# Antibody mutations at the surface of a cyanobacterial DUF6883 domain

The surface this antibody Fv covers combines a short helix with neighboring strands and loops, offering a mix of charged, aromatic and aliphatic side chains. It belongs to a DUF6883 domain-containing protein from Cyanobacteriota. All structures and binding effects here are computed, not measured.

Target sequence: MTSPAQFDFAIAKAQYLFSSATKPGVGGDKQKFWREVMGFESPEAIREAILTQISLDLLRSVGQNDYGERYQAIILITRPSGVSWQIRTGWIVLFGEDIARFVTAVPQRFGRQQ

Starting Fv: VH: QVQLVQSGAEVKKPGASVKVSCKAFGYTFTKYSIHWVRQAPGQGLEWVGWIVPYLGTTNYAQKFQGRVTMTRDTSISTAYMELSRLRSDDTAVYYCAREDIDGPGLDIWGQGTMVTVSS VL: DIQMTQSPSSVSASVGDRVTIACRASESVRKHLNWYQQRPGKAPQLLIYAASKLASGVPSRFSGSGSGTDFTLTINSLQPEDFATYYCQQFVSNPLTFGGGTKLEIK

The two are predicted to dock like this:
């Protein structure tokens, strides 16, 4: 009813994650996570990886704001290199809709465990 | 009480640089992205880029790539946009605008900063 | 880049009129479409987000519709404060792009 029935992930939000290097040595490991730690070469690849792992049953409500109901889901992303991270993804379901819209994603912890 | 307050108008010569500031009040600066949008006199709105204050991550429109740098100082809740190698067609009002990362639009705008480039 | 085309570029109308403004995207933006109002000498203000959702404090005489490539902003019963320029804006892909604007003038 109020539970989401599908996902929507605007590519602009993946472009948000896929940092252009600012200056060499500036911004630390946080700015390099998706490109250098996880080996992604494009925002499109990040979007595909998240959409492949996300499912509706992983979503947990974390409250409402002025726009709708917020959700989080922890997914595991494993790259061809073998590198693997738990990623905490954030989603919003706008009031009156049943679509979970991608907001952001951050690294949670290394490997398969929670 | 939520507002974005920008630095004052600037007059520059071609080839110079300008740095516009945008100070946030009344909300948690690091929870919202800051966009920069410009408007040449009598013209429409043009997106320049955005910055995520928490991460420092930036994304620029291709036409500004190489000339624009967006930064922030989270300790004083302030975002900056610097545009270099100015030319006369950079004359515009430059706005900063807030995006709630959960919200799908630019809900709070600064008052704008007029940048005039003339010889 | 996704091009946003607004029509008309200007419209003259009287208080009480119903006005429609069209916005067309060069490729699907789904419902990632916003509308802004800019009164003379002021910064833009968010009117509509997600194609049809009213921003906080926006009167119910404003409505938005559409999905994909074709969108409409409607103002029912035009008021004196509605004379402004209106912009659509896609928020699906960088660079974020605006329509060219529609100036609404008093007849």
């Amino acid at each position: 009813m109020t539970s989401p029935a599908q996902f929507d992930f605007a590519i602009a939000k993946a472009q948000y994650l896929f940092s252009s290097a600012t200056k060499p040595g500036v911004g630390g490991d946080k700015q390099k996570f998706w490109r250098e730690v996880m080996g992604f070469e494009s925002p499109e690849a990040i979007r595909e990886a998240i959409l492949t792992q996300i499912s509706l049953d992983l979503l947990r409500s974390v409250g409402q704001n002025d726009y709708g109901e917020r959700y989080q889901a922890i997914i595991l992303i494993t790259r061809p290199s073998g590198v693997s991270w738990q990623i905490r993804t954030g989603w919003i379901v706008l009031f009156g809709e049943d679509i979970a819209r991608f907001v952001t994603a951050v690294p949670q912890r290394f490997g398969r465990q929670q | 009480q939520v507002q974005l307050v920008q630095s004052g108008a600037e007059v520059k010569k071609p080839g110079a640089s300008v740095k516009v500031s945008c100070k946030a009040f009344g909300y948690t600066f690091t929870k919202y992205s800051i966009h920069w949008v410009r408007q040449a006199p009598g013209q429409g709105l043009e997106w320049v880029g955005w910055i995520v204050p928490y991460l420092g991550t930036t994304n620029y429109a291709q036409k500004f790539q190489g000339r624009v740098t967006m930064t922030r100082d989270t300790s004083i809740s302030t975002a900056y946009m610097e545009l270099s190698r100015l030319r006369s067609d950079d004359t515009a009002v430059y706005y900063c605008a807030r995006e709630d990362i959960d919200g799908p639009g630019l809900d709070i705008w600064g008052q704008g900063t007029m940048v005039t480039v003339s010889s | 880049d996704i091009q946003m085309t607004q029509s008309p570029s200007s419209v003259s109308a009287s208080v009480g009129d119903r006005v429609t403004i069209a916005c067309r995207a060069s490729e699907s933006v789904r419902k990632h479409l916003n509308w802004y109002q800019q009164r003379p000498g002021k910064a833009p203000q968010l009117l509509i987000y997600a194609a049809s959702k009213l921003a906080s404090g926006v009167p119910s005489r404003f409505s938005g519709s559409g999905s994909g490539t074709d969108f409409t902003l409607t103002i029912n019963s035009l008021q004196p404060e509605d004379f402004a320029t209106y912009y659509c804006q896609q928020f699906v892909s960088n660079p974020l792009t605006f329509g060219g604007g529609t100036k609404l003038e008093i007849k």

Antibody residues carry H: or L: for the heavy or light chain and are numbered sequentially along each. Residues without a prefix belong to the target.

## 1. L:Lys53→Asn

In CDR-L2, L:Lys53 hydrogen-bonds to the Phe95 backbone and rests against Glu97. With asparagine, predicted binding is much weaker than for the starting design. The variant cannot be placed reliably on the target; the shorter, neutral side chain probably fails to reach this loop.

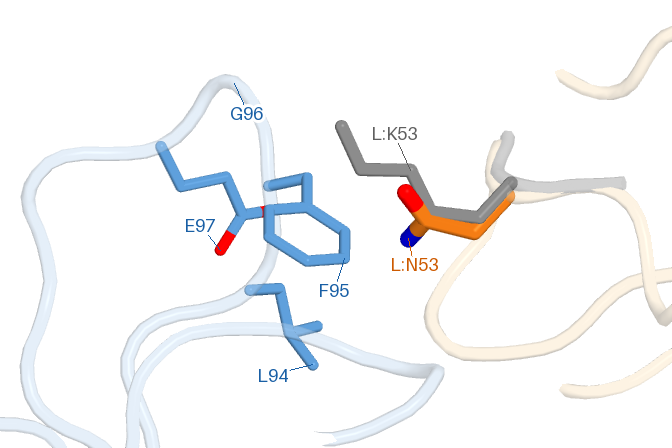
L:Lys53→Asn overlaid on the earlier pose near Phe95 and Glu97, with the old side chain gray, the new one orange and target residues blue. In every panel, a dashed line is a polar contact in that particular model; the text counts only contacts that most of the models share.

## 2. H:Val52→Phe

H:Val52 in CDR-H2 sits against Tyr16 of the target helix. Phenylalanine is expected to reduce affinity sharply. No dependable binding geometry emerges, but a rigid ring may be too bulky beside the tyrosine.

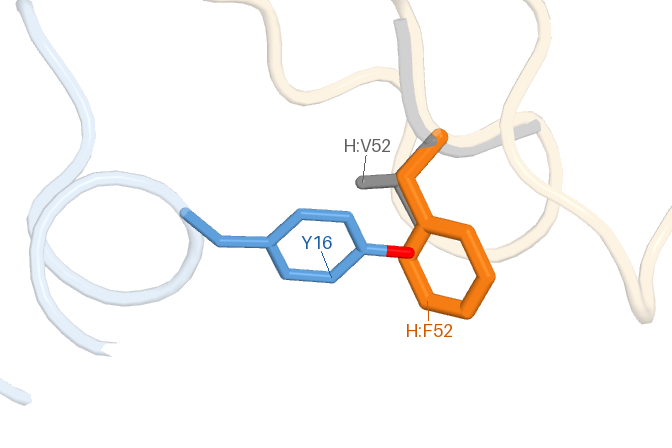
H:Val52→Phe superimposed on the earlier pose beside Tyr16.

## 3. L:Arg30→Lys

L:Arg30 in CDR-L1 lies against Asp8 and forms a salt bridge with it. Predicted binding is weaker with lysine. The salt bridge survives, but the packing goes, and the charge sits near positive Arg47. Arginine's broad guanidinium group likely supplies a fit that charge alone cannot.

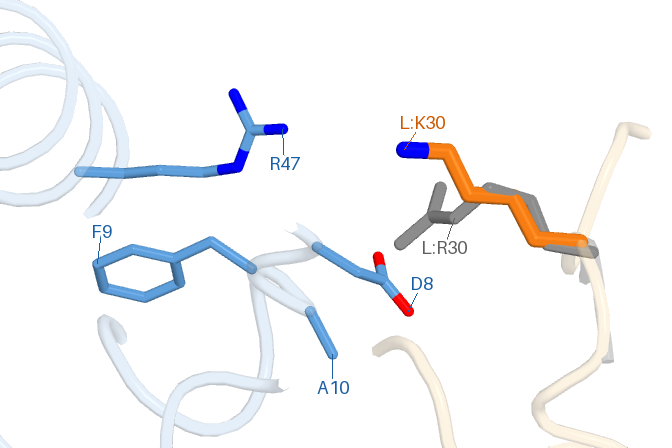
L:Arg30→Lys with Asp8, Phe9, Ala10 and Arg47.

## 4. H:Glu99→Ala

From CDR-H3, H:Glu99 makes a salt bridge to Lys13. Alanine leaves predicted binding far weaker. The bound arrangement is uncertain, though removing the lysine's charge partner is a plausible cause.

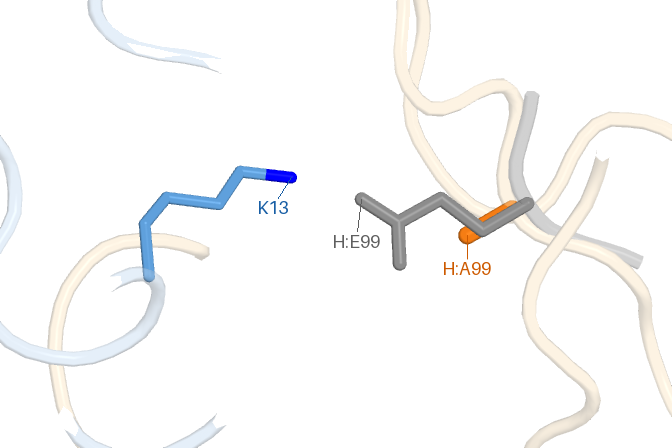
H:Glu99→Ala overlaid on the earlier pose next to Lys13.

## 5. H:Gly103→Val

H:Gly103, also in CDR-H3, only grazes Tyr67. A large drop in affinity is expected with valine. There is no trustworthy complex to inspect; the loop may need glycine's small size or backbone freedom.

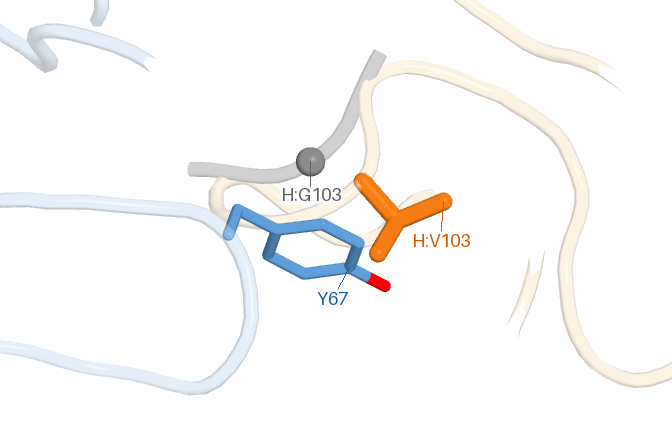
H:Gly103→Val placed on the earlier pose near Tyr67.

## 6. H:Glu99→Tyr

This mutation swaps the acid paired with Lys13 for a large aromatic residue. Predicted binding is much weaker, and the Fv's placement is unresolved. Tyrosine's bulk and hydroxyl apparently cannot substitute for the carboxylate.

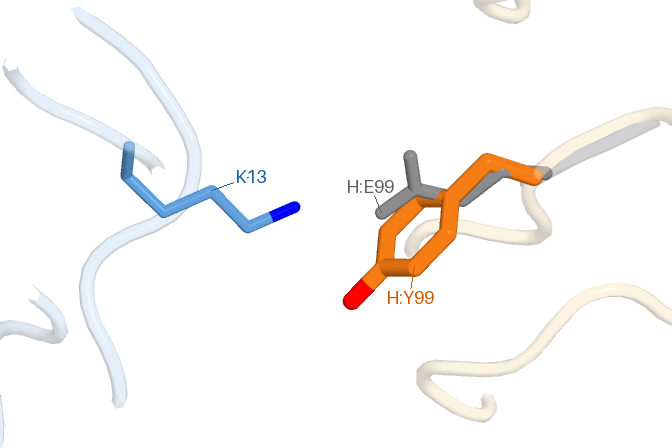
H:Glu99→Tyr and Lys13, shown in the earlier pose.

## 7. H:Thr57→Gly

H:Thr57 in CDR-H2 contacts Ser19. Glycine is expected to enhance affinity, and this variant becomes the best design so far. H:Gly57 only brushes Tyr16 and Ser20, but Ser19 gains hydrogen bonds with H:Asn59 and the H:Thr58 backbone. Farther away, L:Lys53 gains a salt bridge to Glu97. Removing the side chain may let neighboring residues settle closer to the target.

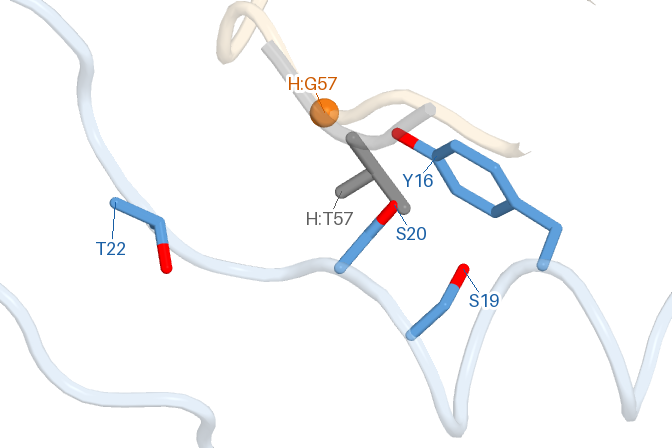
H:Thr57→Gly among Tyr16, Ser19, Ser20 and Thr22.

## 8. H:Gly56→Asp

Neighboring H:Gly56 has no consistent target contact. With aspartate, predicted binding is about level with the best design so far, so glycine stays. The acid skims Ala21 and Lys30, while the bond between H:Asn59 and Ser19 disappears. These changes may offset each other.

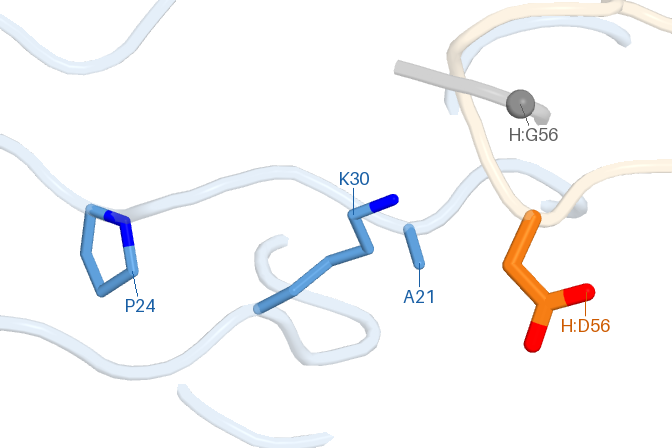
H:Gly56→Asp near Ala21, Pro24 and Lys30.

## 9. H:Asp102→Lys

H:Asp102 in CDR-H3 hydrogen-bonds to Asn65. Reversing its charge is expected to reduce affinity greatly. No reliable complex results, but lysine could both break that bond and repel nearby Arg70.

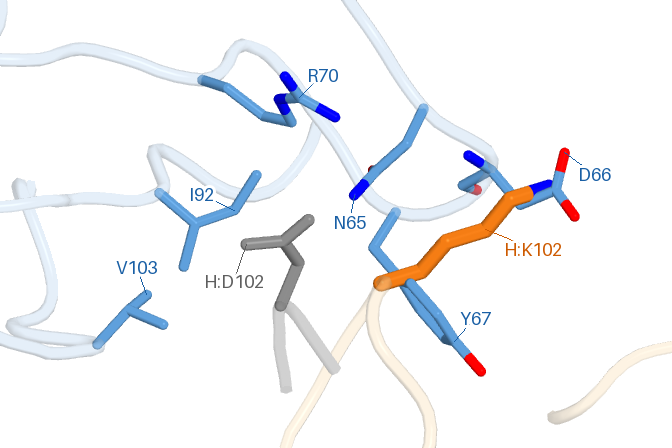
H:Asp102→Lys overlaid on the earlier pose with Asn65, Tyr67, Arg70 and Ile92.

## 10. L:Lys31→Thr

L:Lys31 in CDR-L1 makes only glancing contact with Arg101. Predicted binding is stronger with threonine, which is carried forward alongside H:Gly57. The new residue hydrogen-bonds to Arg101. A short, neutral hydroxyl side chain probably suits that arginine better than another positive charge does.

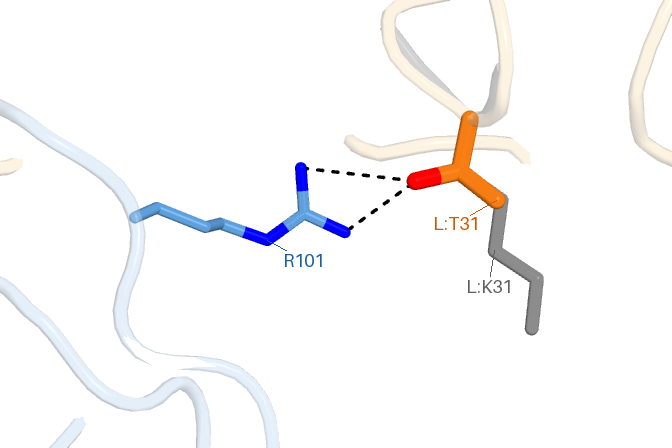
L:Lys31→Thr beside Arg101.

## 11. L:Lys53→Phe

L:Lys53 now lies along Leu94 and Glu97, bonds to the Phe95 backbone and forms a salt bridge with Glu97. Phenylalanine makes predicted binding far weaker, with no well-defined docking position. As with asparagine, the likely problem is losing a long side chain tipped with a positive hydrogen-bond donor.

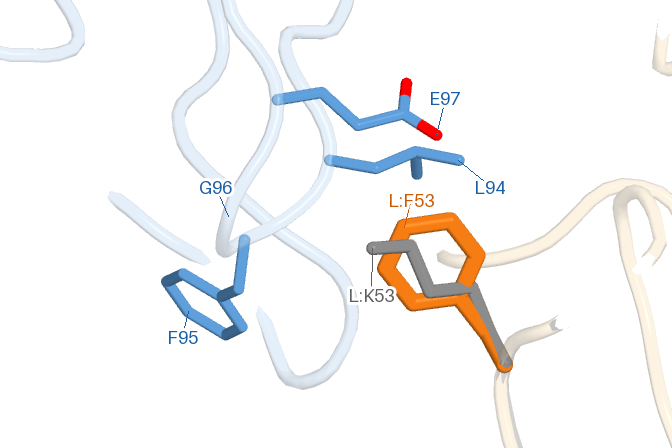
L:Lys53→Phe superimposed on the earlier pose by Leu94, Phe95 and Glu97.

## 12. H:Asp100→Trp

H:Asp100 in CDR-H3 rests on Tyr67. Tryptophan is expected to reduce affinity substantially. It still meets Tyr67, but adjacent H:Ile101 loses its contact with Val103, suggesting that the large ring disturbs how the loop sits.

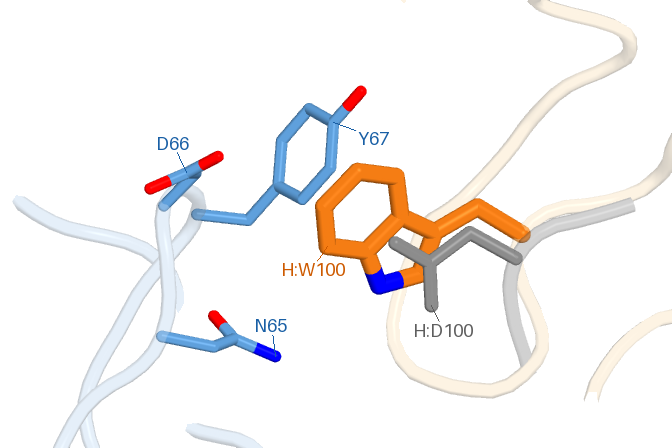
H:Asp100→Trp with Asn65, Asp66 and Tyr67.

## 13. H:Glu99→Ser

Here a small polar residue replaces the salt-bridge partner of Lys13. Predicted binding is far weaker than for the best design so far. Serine finds no lasting contact, the Fv shifts, and L:His32 loses its packing against Asp8 and Ala10. Together, the alanine, tyrosine and serine variants point to a need for glutamate's charge and reach.

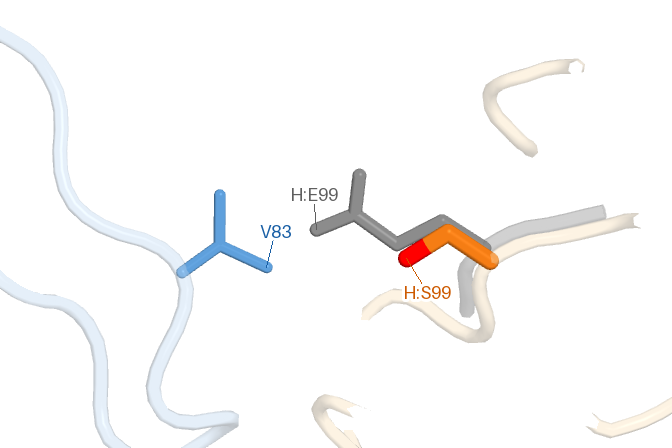
H:Glu99→Ser, with the previous binder overlaid on the new pose and target Val83 drawn.

## 14. L:His32→Asp

L:His32 in CDR-L1 hydrogen-bonds to Asp8 and nestles against it and Ala10. Aspartate brings a steep fall in predicted affinity. It forms a salt bridge with Arg101, and H:Asp102 gains one with Arg70, but the new acid sits close to Asp8. The L:Lys53 salt bridge and L:Val92 packing against Ala10 are also lost. Repulsion and lost contacts probably outweigh the new ion pairs.

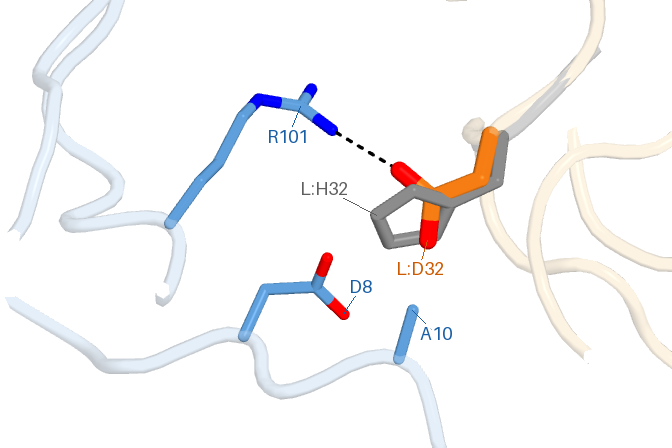
L:His32→Asp among Asp8, Ala10 and Arg101.

## 15. L:Asn94→Phe

L:Asn94 in CDR-L3 touches Gln15 and hydrogen-bonds to it through its own backbone. Phenylalanine is expected to enhance affinity and joins the best design so far. The backbone bond remains, while the ring lies against Ala12, Gln15 and Tyr16. H:His35 and H:Glu99 gain hydrogen bonds to Tyr16, and H:Trp50 reaches Ser19. The ring likely covers more of the helix and helps seat Tyr16 against the heavy chain.

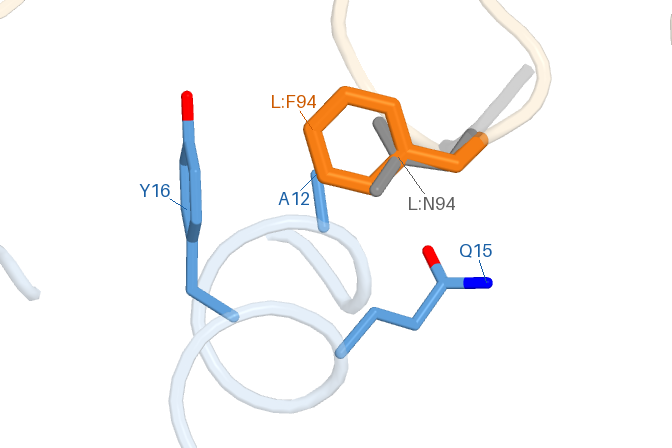
L:Asn94→Phe with Ala12, Gln15 and Tyr16.

## 16. H:Val52→Leu

This mutation lengthens the aliphatic side chain touching Tyr16. Predicted binding is essentially unchanged, and valine is retained. Leucine keeps the contact, and H:Ser33 gains a hydrogen bond to Tyr16 without evident benefit. The site seems to accommodate a modestly larger, flexible side chain, though not phenylalanine's ring.

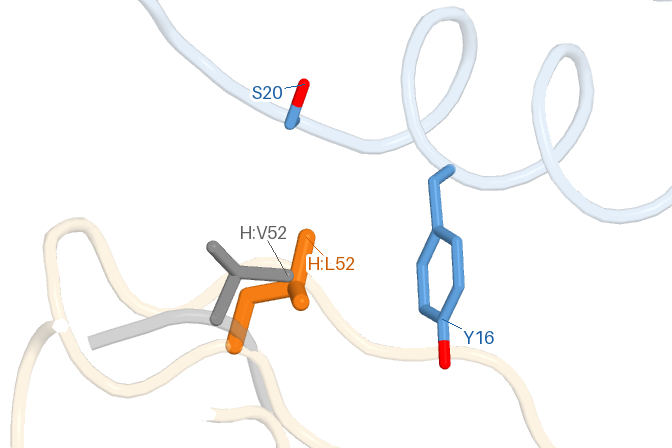
H:Val52→Leu next to Tyr16 and Ser20.

## 17. L:Tyr49→Phe

Framework residue L:Tyr49 lightly contacts Tyr67 and Leu94. Removing its hydroxyl leaves expected affinity about the same, so tyrosine stays. Phenylalanine fits more closely against both residues, but H:His35 and H:Glu99 lose their hydrogen bonds to Tyr16, possibly canceling the gain.

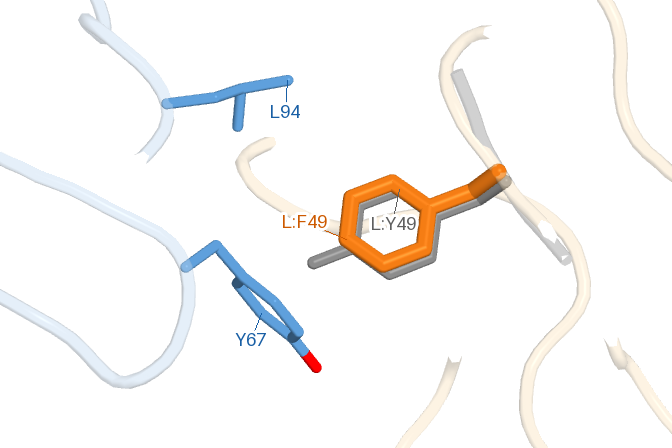
L:Tyr49→Phe beside Tyr67 and Leu94.

## The best design overall

Variant 15 ranks highest, combining H:Thr57→Gly, L:Lys31→Thr and L:Asn94→Phe. Its predicted binding is much stronger than that of the starting Fv, and its interface is modeled with confidence.

Final Fv: VH: QVQLVQSGAEVKKPGASVKVSCKAFGYTFTKYSIHWVRQAPGQGLEWVGWIVPYLGGTNYAQKFQGRVTMTRDTSISTAYMELSRLRSDDTAVYYCAREDIDGPGLDIWGQGTMVTVSS VL: DIQMTQSPSSVSASVGDRVTIACRASESVRTHLNWYQQRPGKAPQLLIYAASKLASGVPSRFSGSGSGTDFTLTINSLQPEDFATYYCQQFVSFPLTFGGGTKLEIK

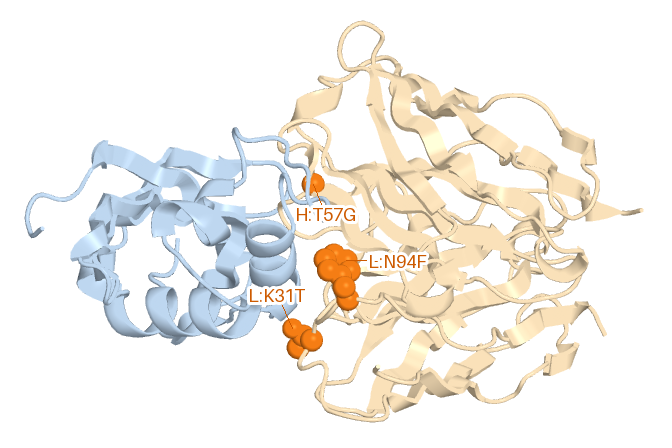
The final complex, with the target pale blue, the Fv pale orange and side chains that differ from the start as orange spheres.

## What this target wants from a binder

At the helix, the predictions favor glutamate at H:99 opposite Lys13, with Tyr16 enclosed by H:Trp50, valine or leucine at H:52, and phenylalanine at L:94. Glycine at H:57 appears to help its neighbors reach Ser19.

On the light chain, they favor arginine at L:30 and histidine at L:32 around Asp8, a small hydrogen-bonding residue such as threonine at L:31 facing Arg101, and lysine at L:53 for Phe95 and Glu97. In CDR-H3, they favor keeping the aspartates at H:100 and H:102 and the glycine at H:103.

The changes to avoid, by these predictions, are bulky rings at H:52 or H:100, a branched residue at H:103, a positive charge at H:102, an acid at L:32, and loss of charge at H:99 or L:53.